Nanobody substitutions against a bacterial DUF433 protein

The target is a bacterial DUF433 domain-containing protein, possibly a single domain of it, with this sequence: MKPKEIDYLHITVDKNICGGRPIIKGTRTSVANIAGYYLMGLTPEEIQRELPHLNLSQVFDALAFYLDHRETIDREIEQDREEVVSIEFPAGKY

The binder is a nanobody (VHH), which starts as: QVQLVETGGGLVQPGGSLRLSCTASGFTLSDGVMNWVRQAPGKGLEWLSSIVLRTGATTYADSVKGRFTISRDNAKNTLYLQMNSLQPDDTAVYFCARSDGPYSISGMGYWGQGTQVTVSS

Structure prediction before any mutation:
Amino acid sequence: MKPKEIDYLHITVDKNICGGRPIIKGTRTSVANIAGYYLMGLTPEEIQRELPHLNLSQVFDALAFYLDHRETIDREIEQDREEVVSIEFPAGKY
Amino acid sequence: QVQLVETGGGLVQPGGSLRLSCTASGFTLSDGVMNWVRQAPGKGLEWLSSIVLRTGATTYADSVKGRFTISRDNAKNTLYLQMNSLQPDDTAVYFCARSDGPYSISGMGYWGQGTQVTVSS
């Protein structure tokens, strides 16, 4: 009997969601978003409270994925810190 | 309705300090993430700092770490940015914004109107 490989149960990619970045299955929440909280020092339980649509096993799975893919996810985080196109002012008029 | 209003901008000499305020109305600064972002003349948006309101955790862009401090006063429903050791390249419009996540500009759903900071001798 051959050993069965078990990957990240809750992590997937979908080219139509977040530009194909790793996400939690069935959501639009990226691993980078979860990792961003972790890098600020939040515990997995605190992260789950910020993201109440997730359960704790999904948070832990994303953090494990992040720790195994740091270079890629860190680059995604850095890319999101800047916007190269102008935004308009928020809604409202004078 | 939800509103964010920045105040405290102005003209300051190099090496000077300013404290920006962002007063929230229509919601309480009790959960979610608050952010400071700036836009220098002719440039895109640059994220500067975030605070997770539930925990008090903070983070800063490398460009302002050690010089800028994010904080809040829940009794006044107000977010602050203390800016020290200002230099001419800190000249920008400064915005506060609320987001569902830490750091991502595209995830910021509520923005203030901005306040101008000009650092010039």

The site is mostly helical. The target presents a largely nonpolar patch around Gly36, Tyr37, Met40 and Leu42, a partly charged stretch from Arg49 to His53, and a segment running from Glu76 to Val84. Numbering is sequential along each chain and follows no antibody scheme. All structures and outcomes here come from comparing computer predictions of the complex, and none is measured.

The starting design is the first incumbent. Its CDR2 meets the nonpolar patch and target Glu50, while CDR3 spans from that patch to target Asp80 and its neighbours. Framework residues Leu45 and Trp47 form main-chain hydrogen bonds with target Glu83 and Arg81, respectively.

The first candidate, Val52Thr in CDR2, comes out behind in the prediction. Threonine has nearly the shape of valine and keeps its contacts with target Tyr37, Met40, Leu42 and Glu50, but brings a hydroxyl into fairly greasy surroundings. CDR1 gains contacts with target Glu50 and Pro52, while binder Arg54 loses its salt bridge to Glu50. The costs appear to outweigh the gains, and the incumbent stays.

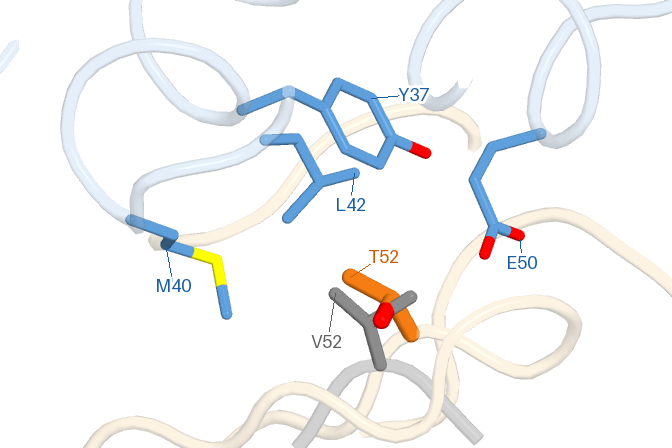
Val52Thr among target Tyr37, Met40, Leu42 and Glu50, with the old side chain gray, the new one orange and target residues blue. Throughout, dashed lines are the polar contacts of just the one model drawn; only those that persist from model to model count as bonds in the text.

Gly32Asn/Arg54Trp, in CDR1 and CDR2, is expected to hurt badly. Binder Gly32 only grazes target Glu50, whereas Arg54 lies against target Arg49 and pairs its charge with Glu50. Neither replacement can be placed reliably, so there are no new contacts to interpret, although tryptophan cannot supply a salt bridge.

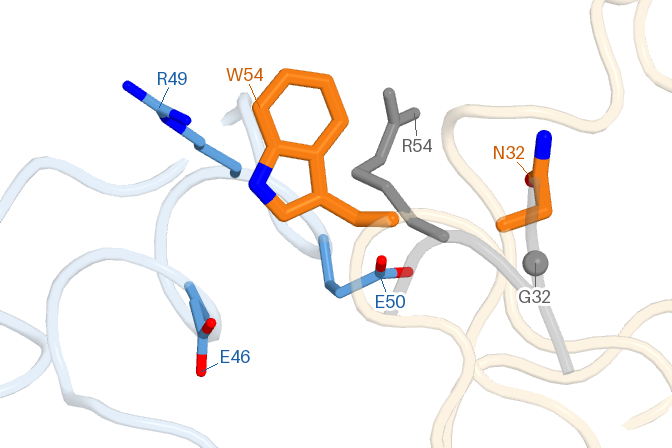
Gly32Asn/Arg54Trp, shown with target Glu46, Arg49 and Glu50.

With Gly101Lys in CDR3, the prediction is essentially unchanged. The glycine skims target Asn33 and Tyr37, and the lysine rests on Asn33. There seems to be room for a long side chain but little reward for it, so glycine is retained.

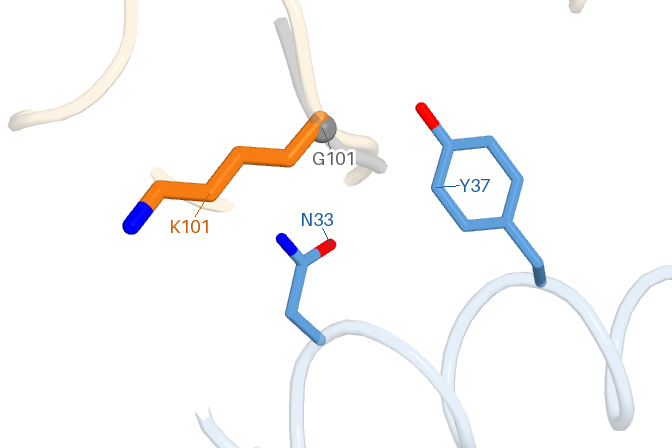
Gly101Lys beside target Asn33 and Tyr37.

Val52Ile/Pro102Glu comes out far behind the incumbent. Isoleucine keeps the neighbours that valine has. In CDR3, however, Pro102 covers target Gly36, Tyr37 and Met40, and glutamate gives these up for a faint touch on Asn33. Binder Gly101 gains a hydrogen bond to target Asn33, but those from binder Leu45 to Glu83 and binder Asp100 to Tyr37 disappear. A charge facing the nonpolar patch is the likelier problem, though the pair does not separate the two effects.

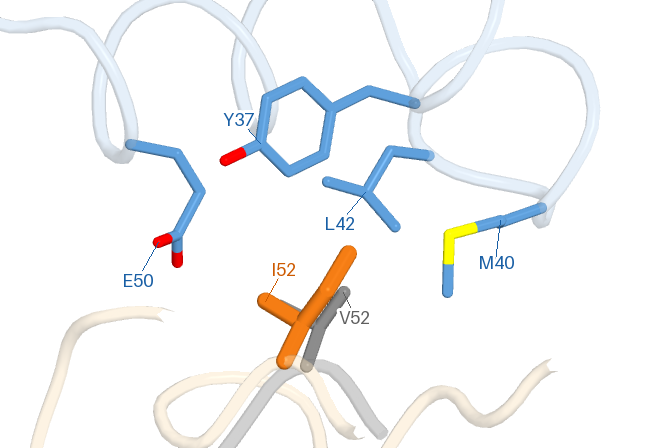
Val52Ile surrounded by target Tyr37, Met40, Leu42 and Glu50.

Pro102Gln, tried alone, falls behind in the prediction. Glutamine barely reaches target Asn33 and Tyr37 and leaves Gly36 and Met40. The backbone bond from binder Asp100 to target Tyr37 again gives way to one from Gly101 to Asn33. Since even a neutral residue loses the patch, proline's compact, rigid ring probably matters.

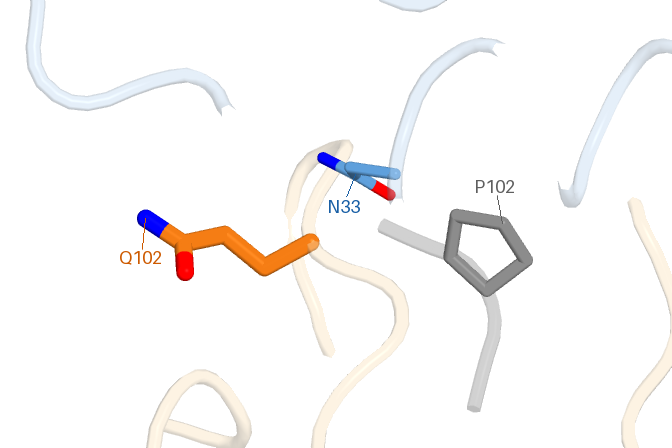
Pro102Gln near target Asn33, with the old binder laid onto the new pose.

Further along CDR3, Ile105Pro is expected to hurt. Isoleucine bonds through its backbone to target Asp80 and lies along Arg81, Glu82 and Glu83, while proline touches Val84 instead. The pose shifts, binder Trp47 loses its main-chain bond, and Leu45 switches from target Glu83 to Val85. Proline has no amide hydrogen and restricts the backbone, either of which could upset this pairing.

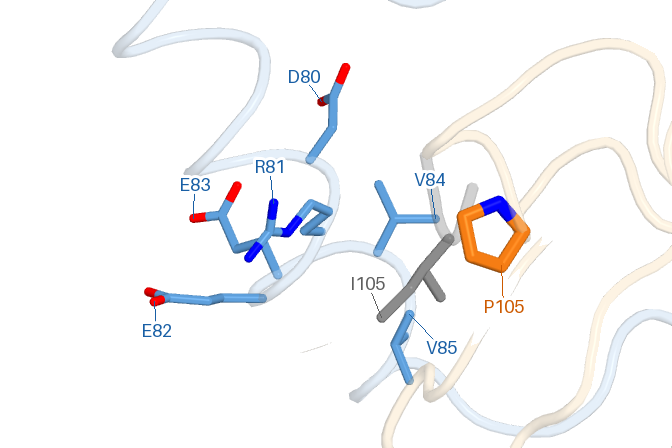
Ile105Pro alongside the target stretch from Asp80 to Val85.

The CDR3 pair Asp100Leu/Tyr103Leu comes out behind. In the incumbent, Asp100 bonds through its backbone to target Tyr37, and Tyr103 sits among target Gly36, Ile77, Asp80 and Arg81 with a hydrogen bond to the Ala32 backbone. Neither leucine finds a lasting contact. The binder moves and its framework bonds go, suggesting that this part of CDR3 helps position the whole nanobody.

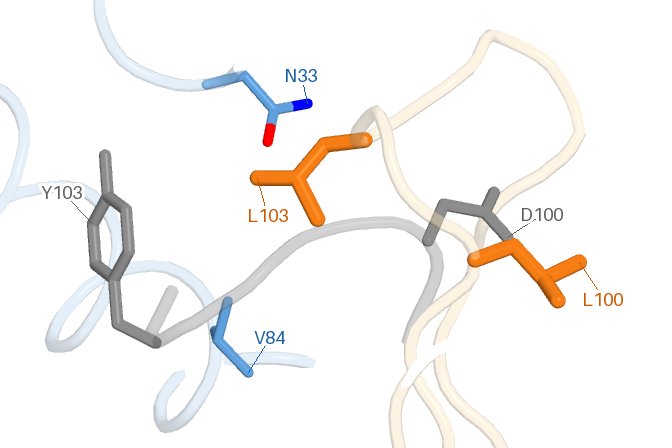
Asp100Leu/Tyr103Leu with target Asn33 and Val84, the old binder overlaid on the new pose.

For Pro102Tyr, the prediction puts the candidate behind. Tyrosine settles on target Asn33, away from the patch that proline covers. Binder Tyr103 gains a hydrogen bond to target Arg81, but binder Leu45, Trp47 and Ile105 all lose their main-chain pairing. A large aromatic ring apparently cannot reproduce proline's fit.

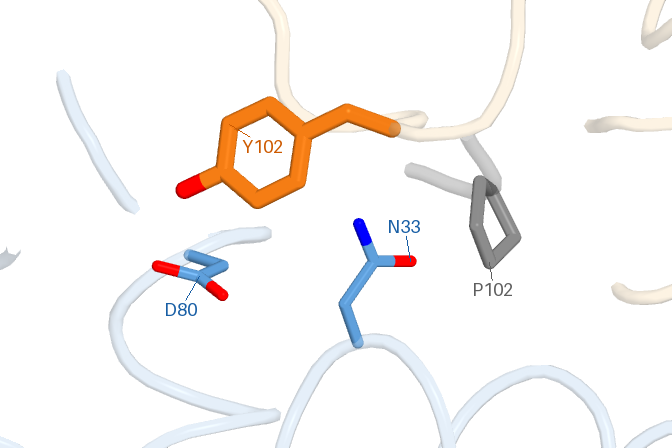
Pro102Tyr with target Asn33 and Asp80, the old binder superposed on the new pose.

Arg54Glu/Gly101Ser is expected to hurt. At binder position 54, the salt bridge to target Glu50 becomes a close approach of negative charges. Serine at 101 stays as marginal to target Asn33 and Tyr37 as glycine is. Repulsion is the natural reading, although serine's share is not isolated.

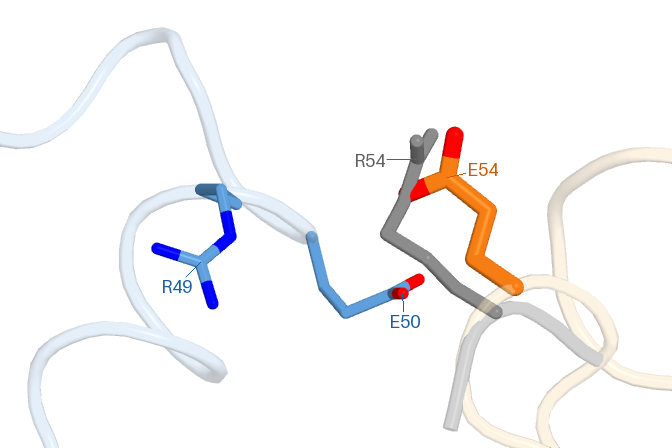
Arg54Glu next to target Arg49 and Glu50.

Arg54Leu/Tyr103Phe lands far behind in the prediction. Leucine still lies against target Arg49 and Glu50 but has no charge to pair. Phenylalanine keeps target Gly36, Ile77 and Arg81, yet loses the Asp80 contact and, lacking a hydroxyl, the bond to Ala32. The framework bonds vanish too. Nonpolar contact alone seems insufficient at one or both positions.

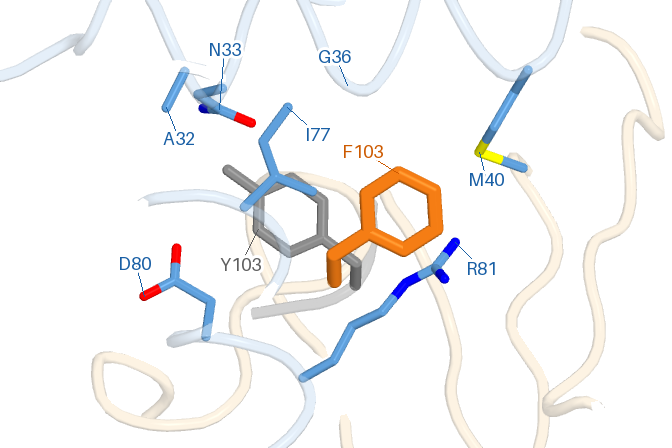
Tyr103Phe amid target residues including Ala32, Gly36, Ile77, Asp80 and Arg81.

Asp31Tyr/Tyr103Phe is expected to hurt considerably. In CDR1, Asp31 has no stable partner, and tyrosine there merely brushes target Glu50, while binder Gly32 gains a backbone bond to that residue. Phe103 again gives up target Ala32 and Asp80. The repeat points toward a role for the Tyr103 hydroxyl in this incumbent, but neither candidate tests it alone.

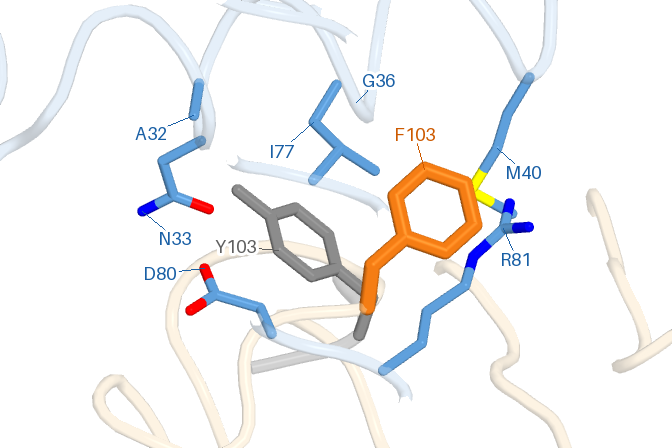
Tyr103Phe in this candidate, with target Ala32, Gly36, Met40, Ile77 and Arg81 among the residues drawn.

Gly32Ser/Gly101Asp comes out behind the incumbent. Serine loses glycine's slight touch on target Glu50, and aspartate remains at the fringe of target Asn33 and Tyr37. These small contact changes do not explain the result.

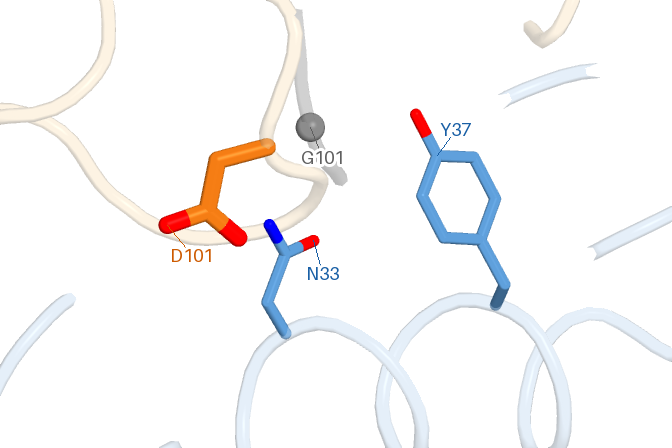
Gly101Asp near target Asn33 and Tyr37.

Ala57Val/Ser104Tyr, in CDR2 and CDR3, trails in the prediction. Valine adds target Leu42 to alanine's contact with Met40, and tyrosine leans on target Asp80, which serine hardly reaches. However, the pose shifts, and binder Trp47 and Ile105 lose their main-chain bonds to target Arg81 and Asp80. The added bulk may win local contact at the expense of backbone alignment.

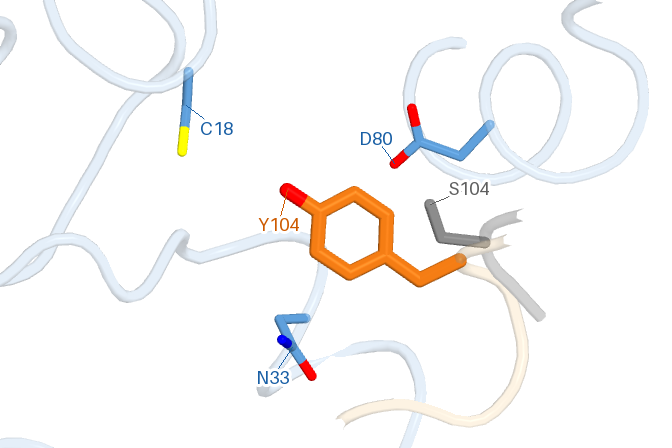
Ser104Tyr with target Cys18, Asn33 and Asp80.

Val33Thr/Val52Thr comes out ahead in the prediction and becomes the incumbent. In CDR1, Val33 simply rests on target Tyr37, whereas threonine hydrogen-bonds to it. Thr52 keeps valine's neighbours. As with Val52Thr alone, binder Asp31 meets target Glu50 and Pro52, Gly32 pairs with the Glu50 backbone, and the Arg54 salt bridge is lost. Because that single substitution falls behind, Val33Thr makes the difference in this background, plausibly by giving the target's tyrosine hydroxyl a polar partner.

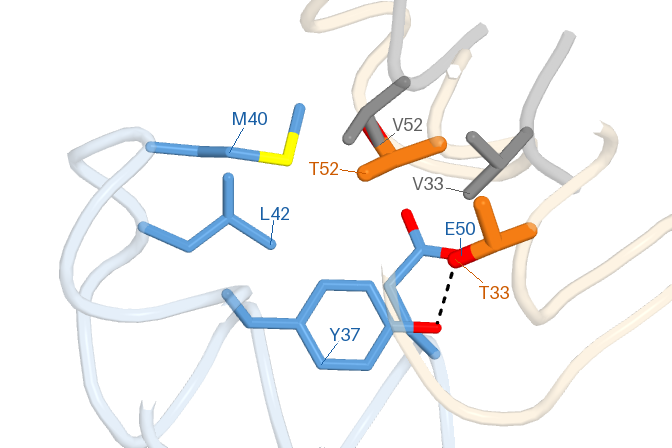
Val33Thr/Val52Thr against target Tyr37, Met40, Leu42 and Glu50.

Asp31Gly/Thr33Val falls far behind the new incumbent. Glycine loses aspartate's contacts with target Glu50 and Pro52, and valine returns to touching Tyr37 without a hydrogen bond. Binder Gly32 also lets go of target Glu50, and Trp47 loses its bond to Arg81. This fits a role for the Thr33 hydroxyl, though a more flexible CDR1 could contribute.

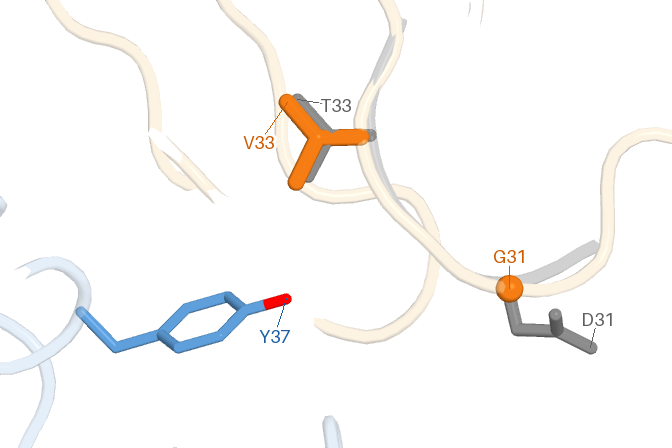
Asp31Gly/Thr33Val with target Tyr37, the old binder laid over the new pose.

Asp31Lys on its own is expected to hurt a great deal. Lysine keeps target Pro52 but loses Glu50, despite their opposite charges. Binder Arg54 gains a bond to the target Arg49 backbone, while Asp100 loses its bond to Tyr37. The fit of the short aspartate may count for more here than simple charge matching.

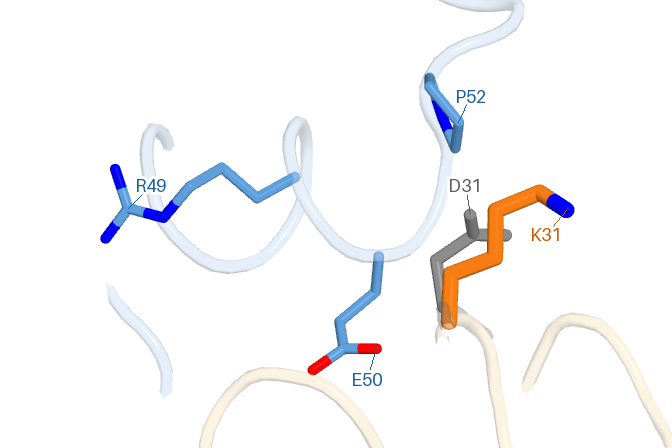
Asp31Lys beside target Arg49, Glu50 and Pro52.

Thr55Ser in CDR2 is expected to help, and it is carried forward. In the incumbent, threonine touches target Glu46 and bonds to Glu50 through both backbone and side chain. Serine keeps the bonds and drops the Glu46 contact. Removing the methyl may ease the loop around Glu50, but no new contact accounts for the gain.

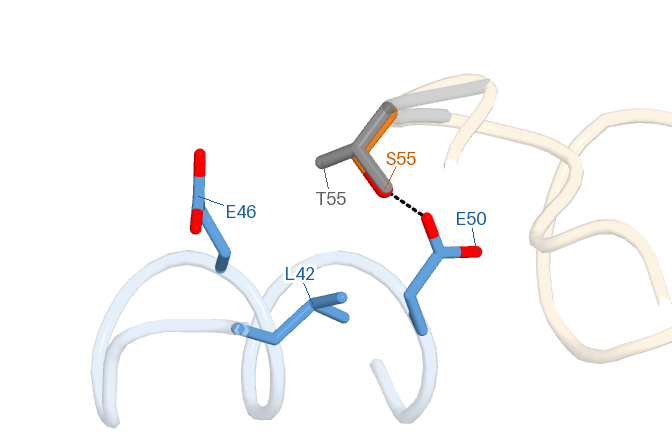
Thr55Ser with target Leu42, Glu46 and Glu50.

Asp100Glu/Ser104Leu comes out ahead in the prediction, and both substitutions are kept. The longer glutamate stays against target Leu51 and bonds to Thr29, in place of aspartate's backbone bond to Tyr37. Leucine trades the hydrogen bond that Ser104 now makes with target Asp80 for packing against Ala32, Ile77 and Asp80. Binder Thr33 and Ile105 give up some packing, on target Tyr37 and Glu82 respectively. Longer reach and added nonpolar burial could each help, and their shares are unresolved.

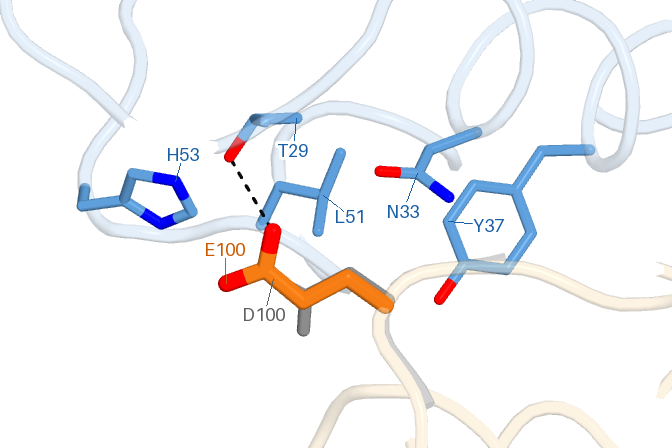
Asp100Glu among target Thr29, Asn33, Tyr37, Leu51 and His53.

The best design overall carries Val33Thr/Val52Thr/Thr55Ser/Asp100Glu/Ser104Leu. It comes out far ahead of the start, with a confidently predicted interface. Its sequence is: QVQLVETGGGLVQPGGSLRLSCTASGFTLSDGTMNWVRQAPGKGLEWLSSITLRSGATTYADSVKGRFTISRDNAKNTLYLQMNSLQPDDTAVYFCARSEGPYLISGMGYWGQGTQVTVSS

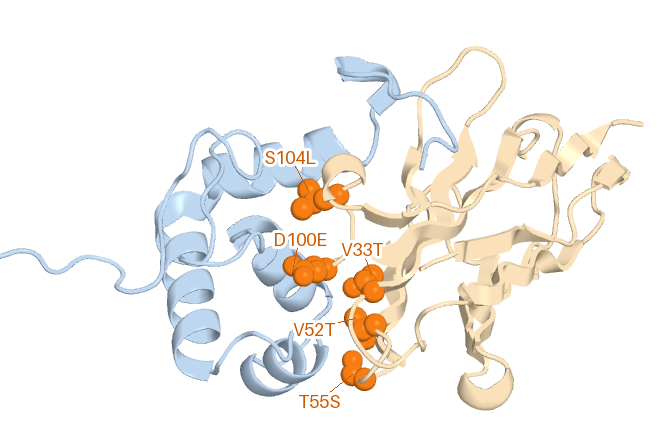
The whole final complex, with the target pale blue, the binder pale orange and side chains that differ from the start as orange spheres.

The predictions favor a binder that surrounds target Glu50 with hydrogen bonds, from the backbones of binder Gly32, Leu53, Arg54 and Ser55 and from the small hydroxyl side chain at 55. They prefer aspartate to lysine at binder position 31, and a threonine at 33 that bonds to target Tyr37. Threonine at 52 is favored only in company with Thr33. Arg54 stays even without its salt bridge, and every pair that replaces it falls behind.

In CDR3, they favor compact Pro102 on target Gly36, Tyr37 and Met40, and Tyr103 against Ile77 and Arg81, although its bond to Ala32 is absent from the final model. A longer acid at binder position 100 and an aliphatic side chain at 104 are favored together, while 101 tolerates lysine without benefit.

They argue against polar or bulky replacements for Pro102, proline at 105 and, less directly, an acid at 54 facing target Glu50. Many candidates that fall behind also disturb the main-chain pairing of binder Leu45, Trp47 and Ile105 with target Glu83, Arg81 and Asp80, so the predictions favor side chains that improve the local fit while leaving that pairing in place.